The binder covers a surface of Actinomadura pyridoxamine 5'-phosphate oxidase where strands and loops bring together a cluster of aromatic side chains, a run of serines and several basic residues. The starting design is a helical minibinder of 66 residues that meets this surface mainly through its first and third helices.

Target sequence: MPGYGILGADEGSGLLPWAWAVERLRAARNFWLCTVRPDGRPHAMPVWGAWSGEELMFSSSVPSRKMVNLRANPNVVVTTEEAEEPVVIEGTAKVVTEPGALQRFIDLVNAKYATGYRVDFLDPVVNATVAVRPQRAFGMRQGDFTGSPTRWSFGT

Starting binder sequence: VTVGDLGDFEELAARAHRERTEEAISRLYDRFDELLAALTAEGSPEARRLKDYLKRSMEFYALQQE

Structure prediction before any mutation:
Amino acid sequence: MPGYGILGADEGSGLLPWAWAVERLRAARNFWLCTVRPDGRPHAMPVWGAWSGEELMFSSSVPSRKMVNLRANPNVVVTTEEAEEPVVIEGTAKVVTEPGALQRFIDLVNAKYATGYRVDFLDPVVNATVAVRPQRAFGMRQGDFTGSPTRWSFGT
Amino acid sequence: VTVGDLGDFEELAARAHRERTEEAISRLYDRFDELLAALTAEGSPEARRLKDYLKRSMEFYALQQE
């Protein structure tokens, strides 16, 4: 029987490959986006998210609290909504405006969520499309909470 | 209610998102209520699929605003 306690990233016998986390990032319906207000108070808000293959992407109205916060401090946390087998990403947020990238994002959203929005919804004048590049991430399987806790670190 | 009506709904959502006026937002919410009621009254499997589509489209719009 596995012992009670969380092992280091290189010590677990049931460590999860990054592909496990990617499948959860791709499949999760909702994410919690955590940002920091200018006065330092935390903010959490659900978003729809799409995994680009490298980054977790979402969008928000330019004057939204999410956008005010992350423009002032791009350090964010994004986590899958389900906490028993979570994927928690720590990373930096960047605004994406390149038209091809906007088109790819709305295509991912429409496919994932079965919607039909056109890319003009993402017009940078009124909307911010955001990509979060993981710097560190955490994940865990419910059935193996002592051996499966895994931390991933991403260079630079 | 048709797939085309839902595409038109998403255009209303895009307009409300772009303009942010009370008028545009009210039109979006009124149309949502109208389509929801019509699809609920139809009750067919296709109407249920379109109702889910309508709800997802509105959810996307709403999540952007906070």

All structures and effects on binding described here are computed predictions, not measurements. Changes are always to the binder, and each variant is compared with the baseline, the best design up to that point.

The first variant is R18→S/Q64→F. R18, in helix 1, only grazes the target, while Q64, in helix 3, hydrogen-bonds to target S59 and S60. Predicted binding is greatly reduced. F64 reaches target L122 and N127 but gives up the side-chain hydrogen bonds. The ring may be too bulky here, though R18→S could contribute.

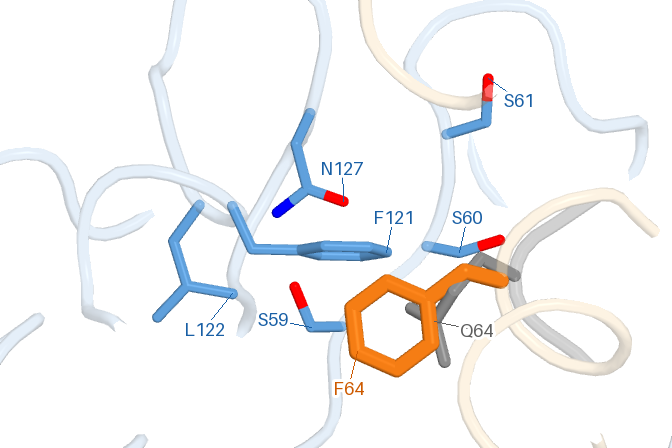
Q64→F beside target S59, S60 and F121, with the old side chain gray, the new one orange and target residues blue. Throughout, dashed lines are the polar contacts of just the one model drawn; the discussion ignores those that don't recur across predictions.

In E10→Q/A13→V/F60→W/Q64→L, the first two positions start out against target Y117, F60 lies among target W48, I106, V109, Y117 and F121, and Q64 meets the serines. Predicted binding improves, and this becomes the baseline. W60 additionally reaches target F105, and L64 rests against S59, S60 and F121 with its backbone hydrogen bonds intact. V13 shifts to target F121, and Q10 loses most contact. Better nonpolar filling is plausible, but no single change can be credited.

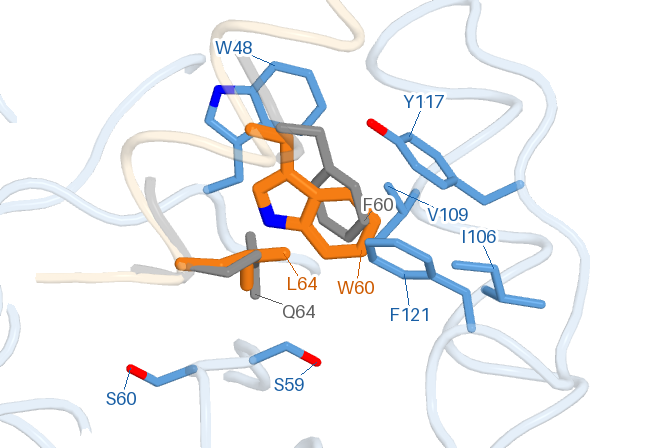
F60→W and Q64→L among target W48, S59, Y117 and F121.

H17→N/W60→F replaces a helix 1 histidine touching target S61, F121 and N127, along with the tryptophan in the aromatic cluster. The result is a large reduction in predicted binding. N17 hydrogen-bonds to target F121 and N127 but leaves S61, while F60 falls short of F105, I106 and V109. Both smaller residues probably fill their sites less well.

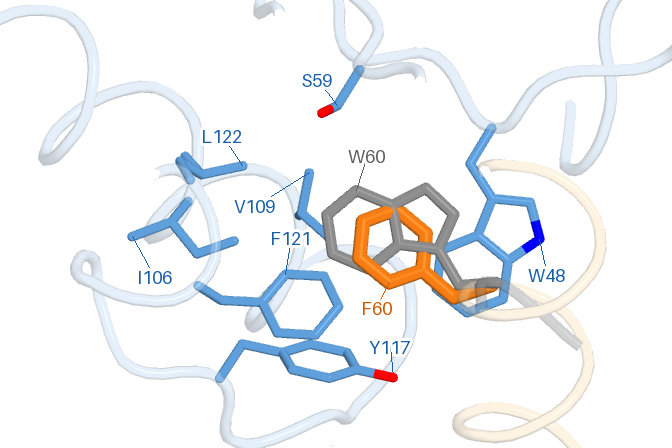
W60→F with target W48, Y117 and F121.

G7→L/R56→E pairs a helix 1 glycine that has no lasting target contact with a helix 3 arginine that hydrogen-bonds to the backbone of target Y113 and A114. Predicted binding is improved, and both changes carry forward. L7 also stays off the target, whereas E56 takes over from binder E59 in a salt bridge with target R29. Charge matching is a likely reason, although leucine may also steady the helix.

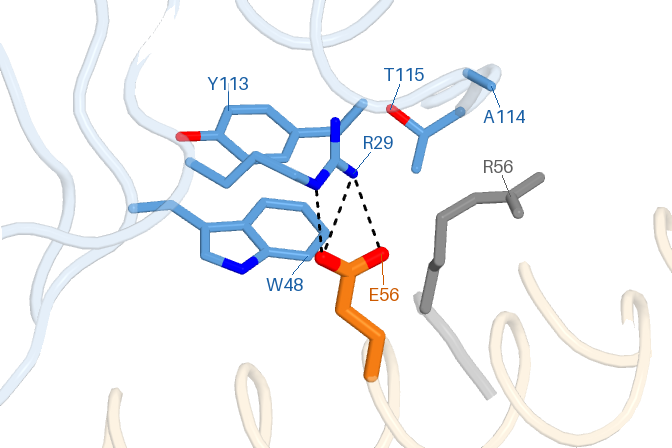
R56→E near target R29, W48 and A114.

The next variant, W60→F/E66→F, alters the tryptophan against target W48, Y117 and F121 and the terminal residue beside target M45 and R65. It reduces predicted binding. F60 keeps the same aromatic partners and F66 adds a backbone hydrogen bond to target K66, so the contacts do not explain the loss.

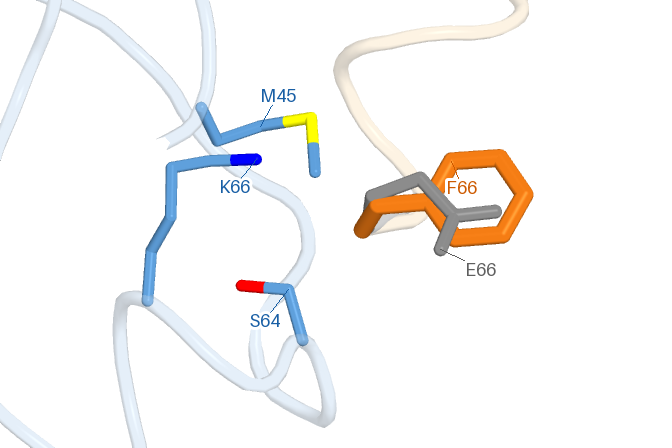
E66→F beside target M45, S64 and K66.

E56→R/W60→F/L64→S/E66→Y changes residues that meet target R29, the aromatic cluster, S59 and M45, respectively. Predicted binding falls sharply. The salt bridge to R29 disappears, and binder S64 keeps its backbone hydrogen bonds but no longer lies against target S59 or F121. F60 stays in the cluster and Y66 by M45. Lost charge pairing and packing may both matter.

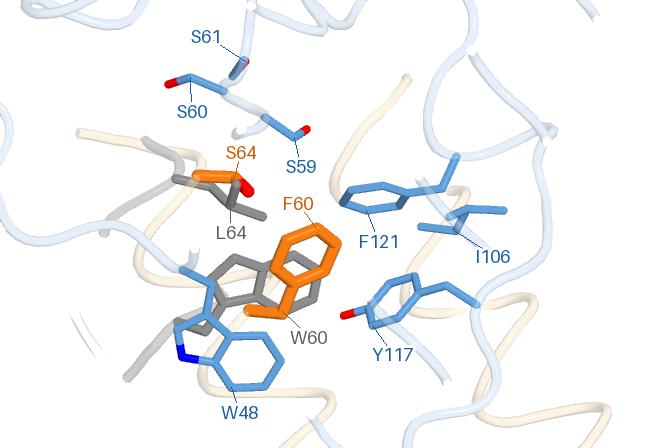
L64→S and W60→F amid target W48, S59, Y117 and F121.

With Q10→E/E56→R, the residues replaced are a glutamine along target T115 to Y117 and the partner of target R29. Predicted binding is reduced. E10 holds much the same contacts, but R56 merely brushes target W48. This points to the missing salt bridge, without isolating it.

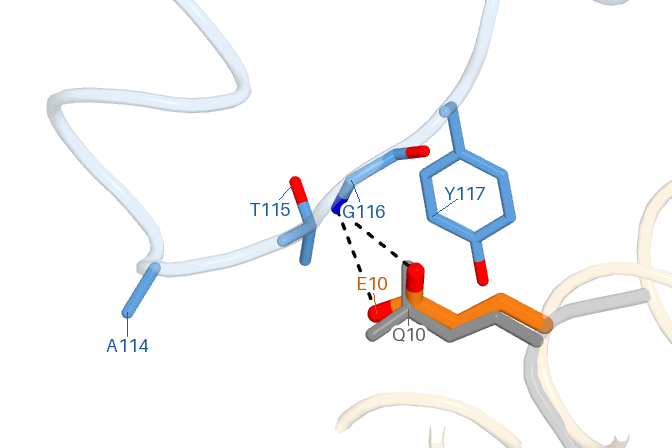
Q10→E along target T115, G116 and Y117.

L64→N alone swaps the leucine against target S59 and F121 for a polar residue of similar size. Predicted binding is greatly reduced, and the binder cannot be placed reliably. The site appears to need nonpolar character as well as suitable size.

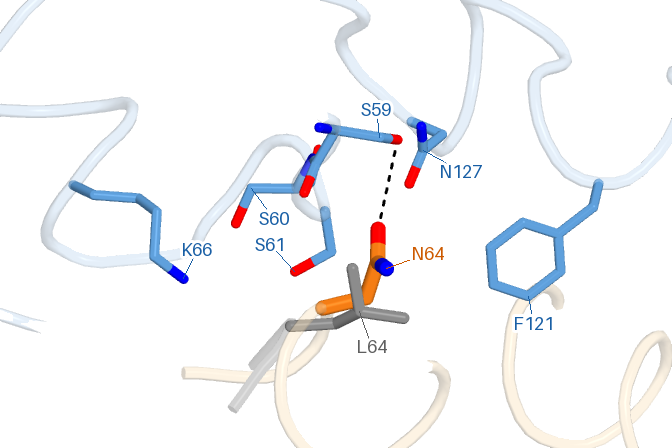
L64→N near target S59, S60 and F121.

Q10→F/Y53→W/E56→I/W60→I alters two residues on the target's A114 to Y117 loop, plus the partners of target R29 and the aromatic cluster. Predicted binding drops steeply. With no dependable arrangement to inspect, the cause is uncertain, though losing the charge at 56 or the ring at 60 could contribute.

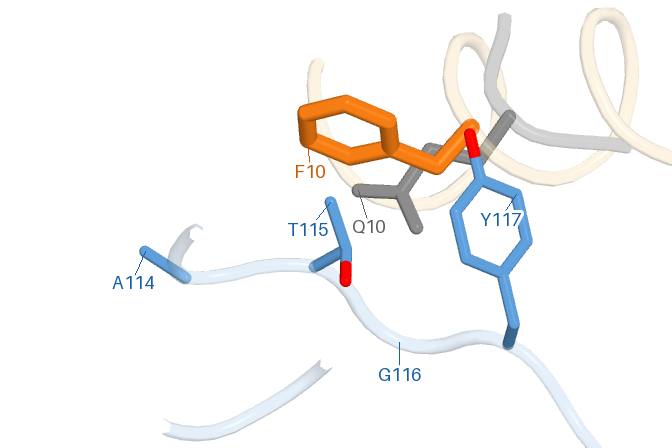
Q10→F beside the target loop from A114 to Y117.

In H17→Q/R20→K, the histidine sits against target S61, F121 and N127, and the arginine, in the loop after helix 1, against target P63 and V126. The pair reduces predicted binding. Both new residues hydrogen-bond to target S61, but of the former packing only that with F121 remains. Added hydrogen bonds seem not to replace a close fit.

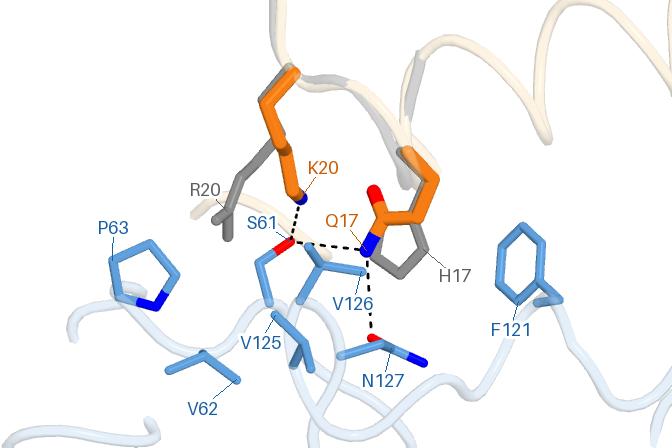
H17→Q and R20→K with target S61, P63, V126 and N127.

Q10→L/E11→D/Y53→W/W60→I involves the residues on the target's A114 to Y117 loop, a glutamate salt-bridged to target R118, and the tryptophan in the cluster. A large reduction in predicted binding follows, and the binder's placement is unreliable. W60→I is again a suspect, but so are the repeated changes at 10 and 53.

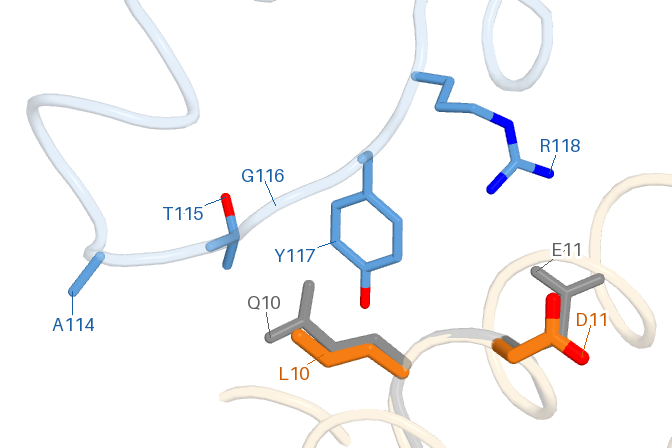
Q10→L and E11→D, laid onto the earlier design's pose, near target Y117 and R118.

V13→M/L63→F/L64→F/Q65→K replaces a valine on target Y117 and three residues ending helix 3: L63 on target M45 and P46, L64 on S59 and F121, and Q65 hydrogen-bonded to S61. Predicted binding is much reduced. M13 and F64 keep their partners, F63 loses target M45, and K65 loses the hydrogen bond. Crowding by F64 would fit the first variant too, but remains an inference.

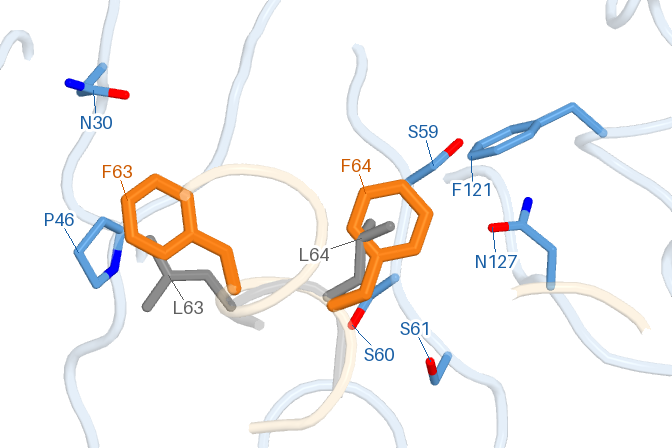
L64→F and L63→F by target P46, S59 and F121.

L63→W enlarges the residue lying against target M45 and P46. Predicted binding improves, making this the new baseline. W63 leaves M45 and spreads across target N30, P46, V47 and W48, retaining the backbone hydrogen bond to K66. The broad indole probably covers surface that leucine cannot reach.

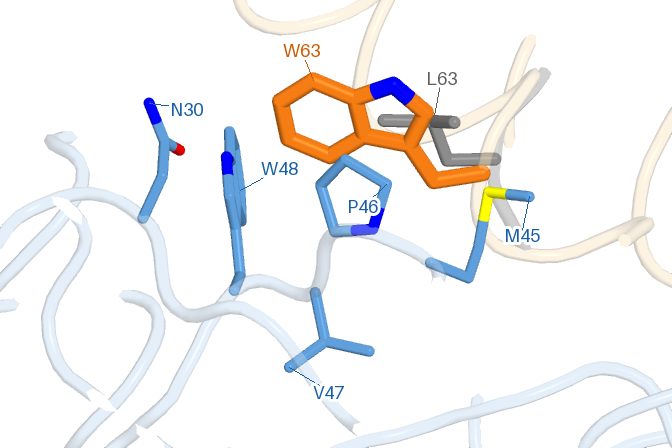
L63→W against target N30, P46, V47 and W48.

H17→N/R20→G/Y53→K/W60→F changes residues touching target N127, P63, T115 and the aromatic cluster, respectively. Predicted binding is reduced. N17 makes hydrogen bonds without the histidine's packing, G20 makes no lasting contact, and K53 brings a positive charge near target R29, while F60 keeps its aromatic neighbors. Poorer packing and repulsion are both plausible causes.

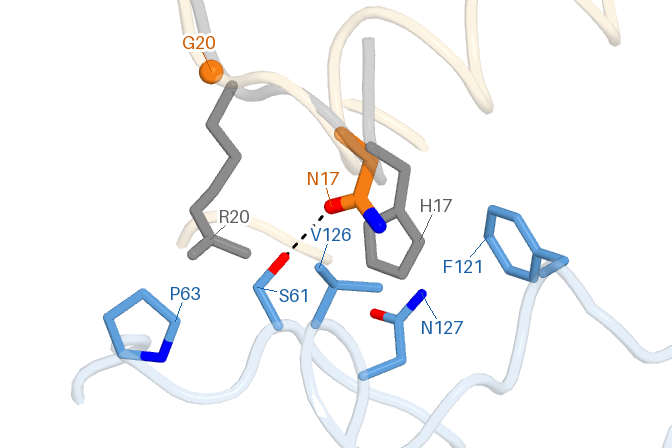
H17→N and R20→G near target S61, P63 and N127.

W63→Q puts a flexible amide in place of the ring spanning target N30 to W48's strand and loop, including P46 and V47. This lowers predicted binding. Q63 still touches P46 and V47 but misses N30 and W48, supporting the idea that broad coverage matters here.

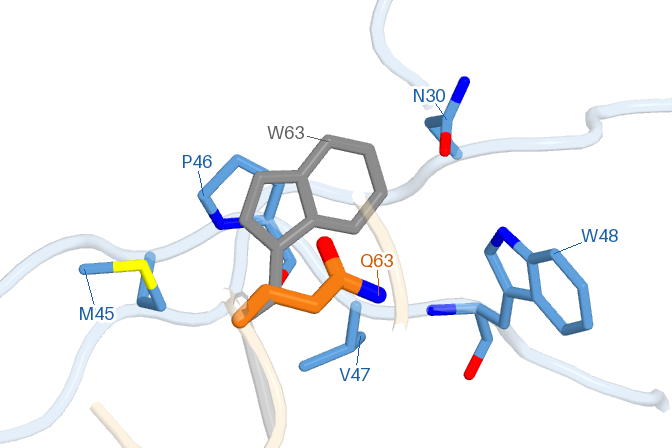
W63→Q with target N30, P46, V47 and W48.

E11→W/W60→I replaces the partner of target R118 and the ring among target W48, Y117 and F121. Predicted binding is strongly reduced, leaving no trustworthy model of the complex. Every variant containing I60 behaves this way, suggesting that a branched aliphatic residue cannot stand in for the ring, although it is never tested alone.

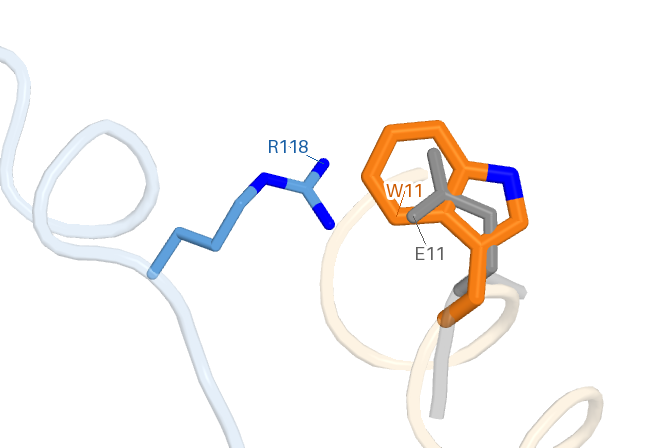
E11→W, laid onto the earlier design's pose, beside target R118.

W63→F/L64→S shrinks neighbors that cover the patch around target P46 and the site at target S59, S60 and F121. There is a large drop in predicted binding. The F63 ring touches only P46, binder S64 retains only backbone hydrogen bonds, and binder E11 and H17 also lose contacts. Underfilling these sites may loosen the wider interface.

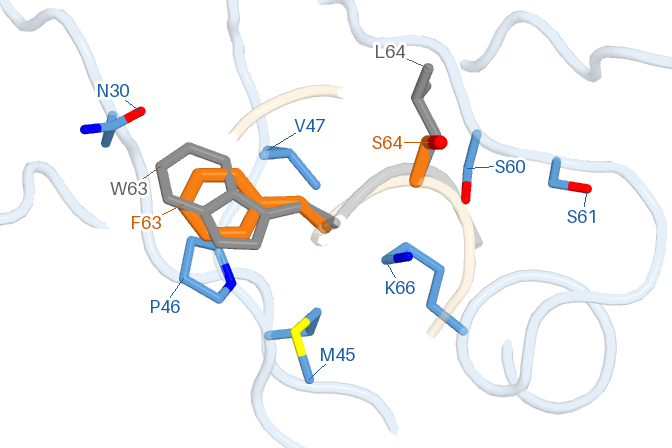
W63→F and L64→S near target N30, P46, S60 and S61.

L64→V shortens the side chain lying against target S59, S60 and F121. Predicted binding is greatly reduced. V64 touches target S60 and S61 and preserves the backbone hydrogen bonds, but misses S59 and F121. Being nonpolar is apparently not enough without leucine's reach, and valine also suits helices less well.

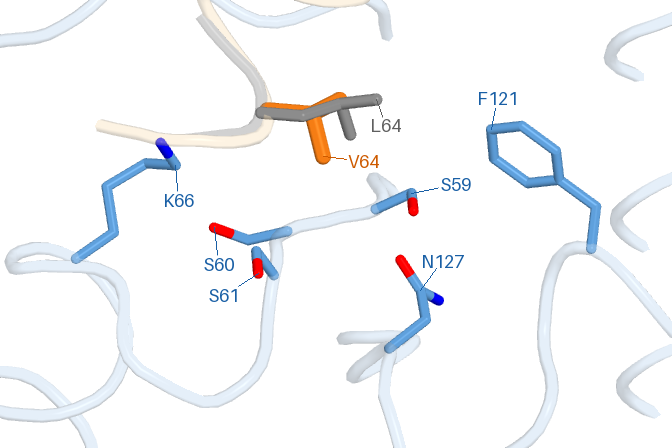
L64→V among target S59, S60, S61 and F121.

E11→R reverses the charge of the residue salt-bridged to target R118. Predicted binding is essentially unchanged, and the baseline keeps E11. R11 finds no stable partner, while binder R18 gains a salt bridge to target D123 and a hydrogen bond to the D120 backbone. Either the original bridge matters little or the new contacts compensate.

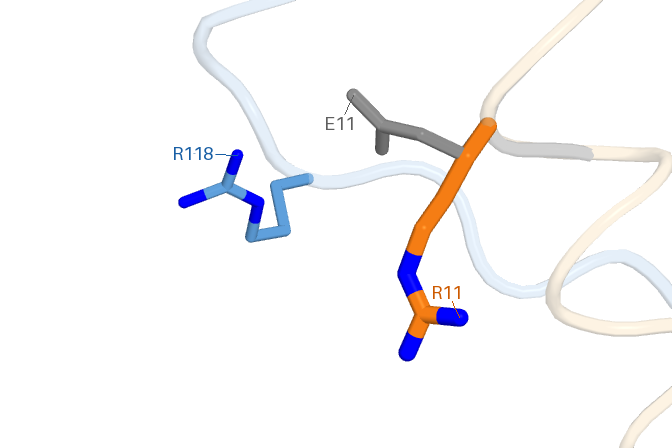
E11→R beside target R118.

The best design is the baseline reached with L63→W. It carries G7→L/E10→Q/A13→V/R56→E/F60→W/L63→W/Q64→L, and its predicted binding is greatly improved over the start, with a confidently modelled interface.

Final binder sequence: VTVGDLLDFQELVARAHRERTEEAISRLYDRFDELLAALTAEGSPEARRLKDYLKESMEWYAWLQE

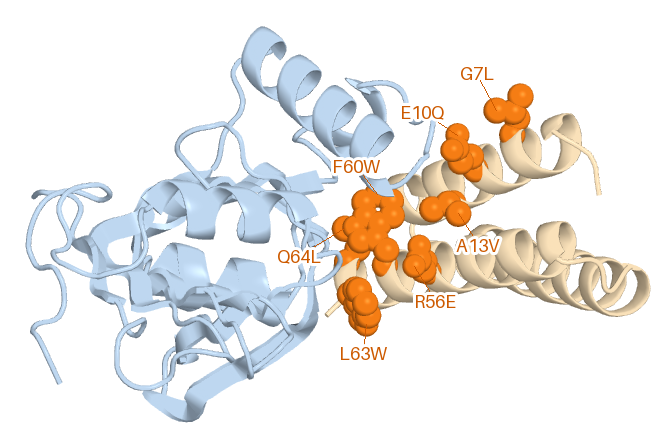
The final complex, with the target pale blue, the binder pale orange and side chains that differ from the start as orange spheres.

The predictions favor a binder anchored by the end of helix 3. The clearest evidence, from single changes, is for tryptophan at 63, spread over target N30, P46, V47 and W48, and leucine at 64, fitted against target S59, S60 and F121 while its backbone hydrogen-bonds to the serine strand. Combined changes support tryptophan at 60 in the aromatic cluster and glutamate at 56 opposite target R29. They also support keeping H17 against target S61, F121 and N127, and R20 by target P63. Position 11 tolerates a charge reversal.

The predictions disfavor asparagine or valine at 64 and glutamine at 63. Less certainly, because other changes accompany them, they also argue against serine or phenylalanine at 64, phenylalanine or isoleucine at 60, and positive charge near target R29.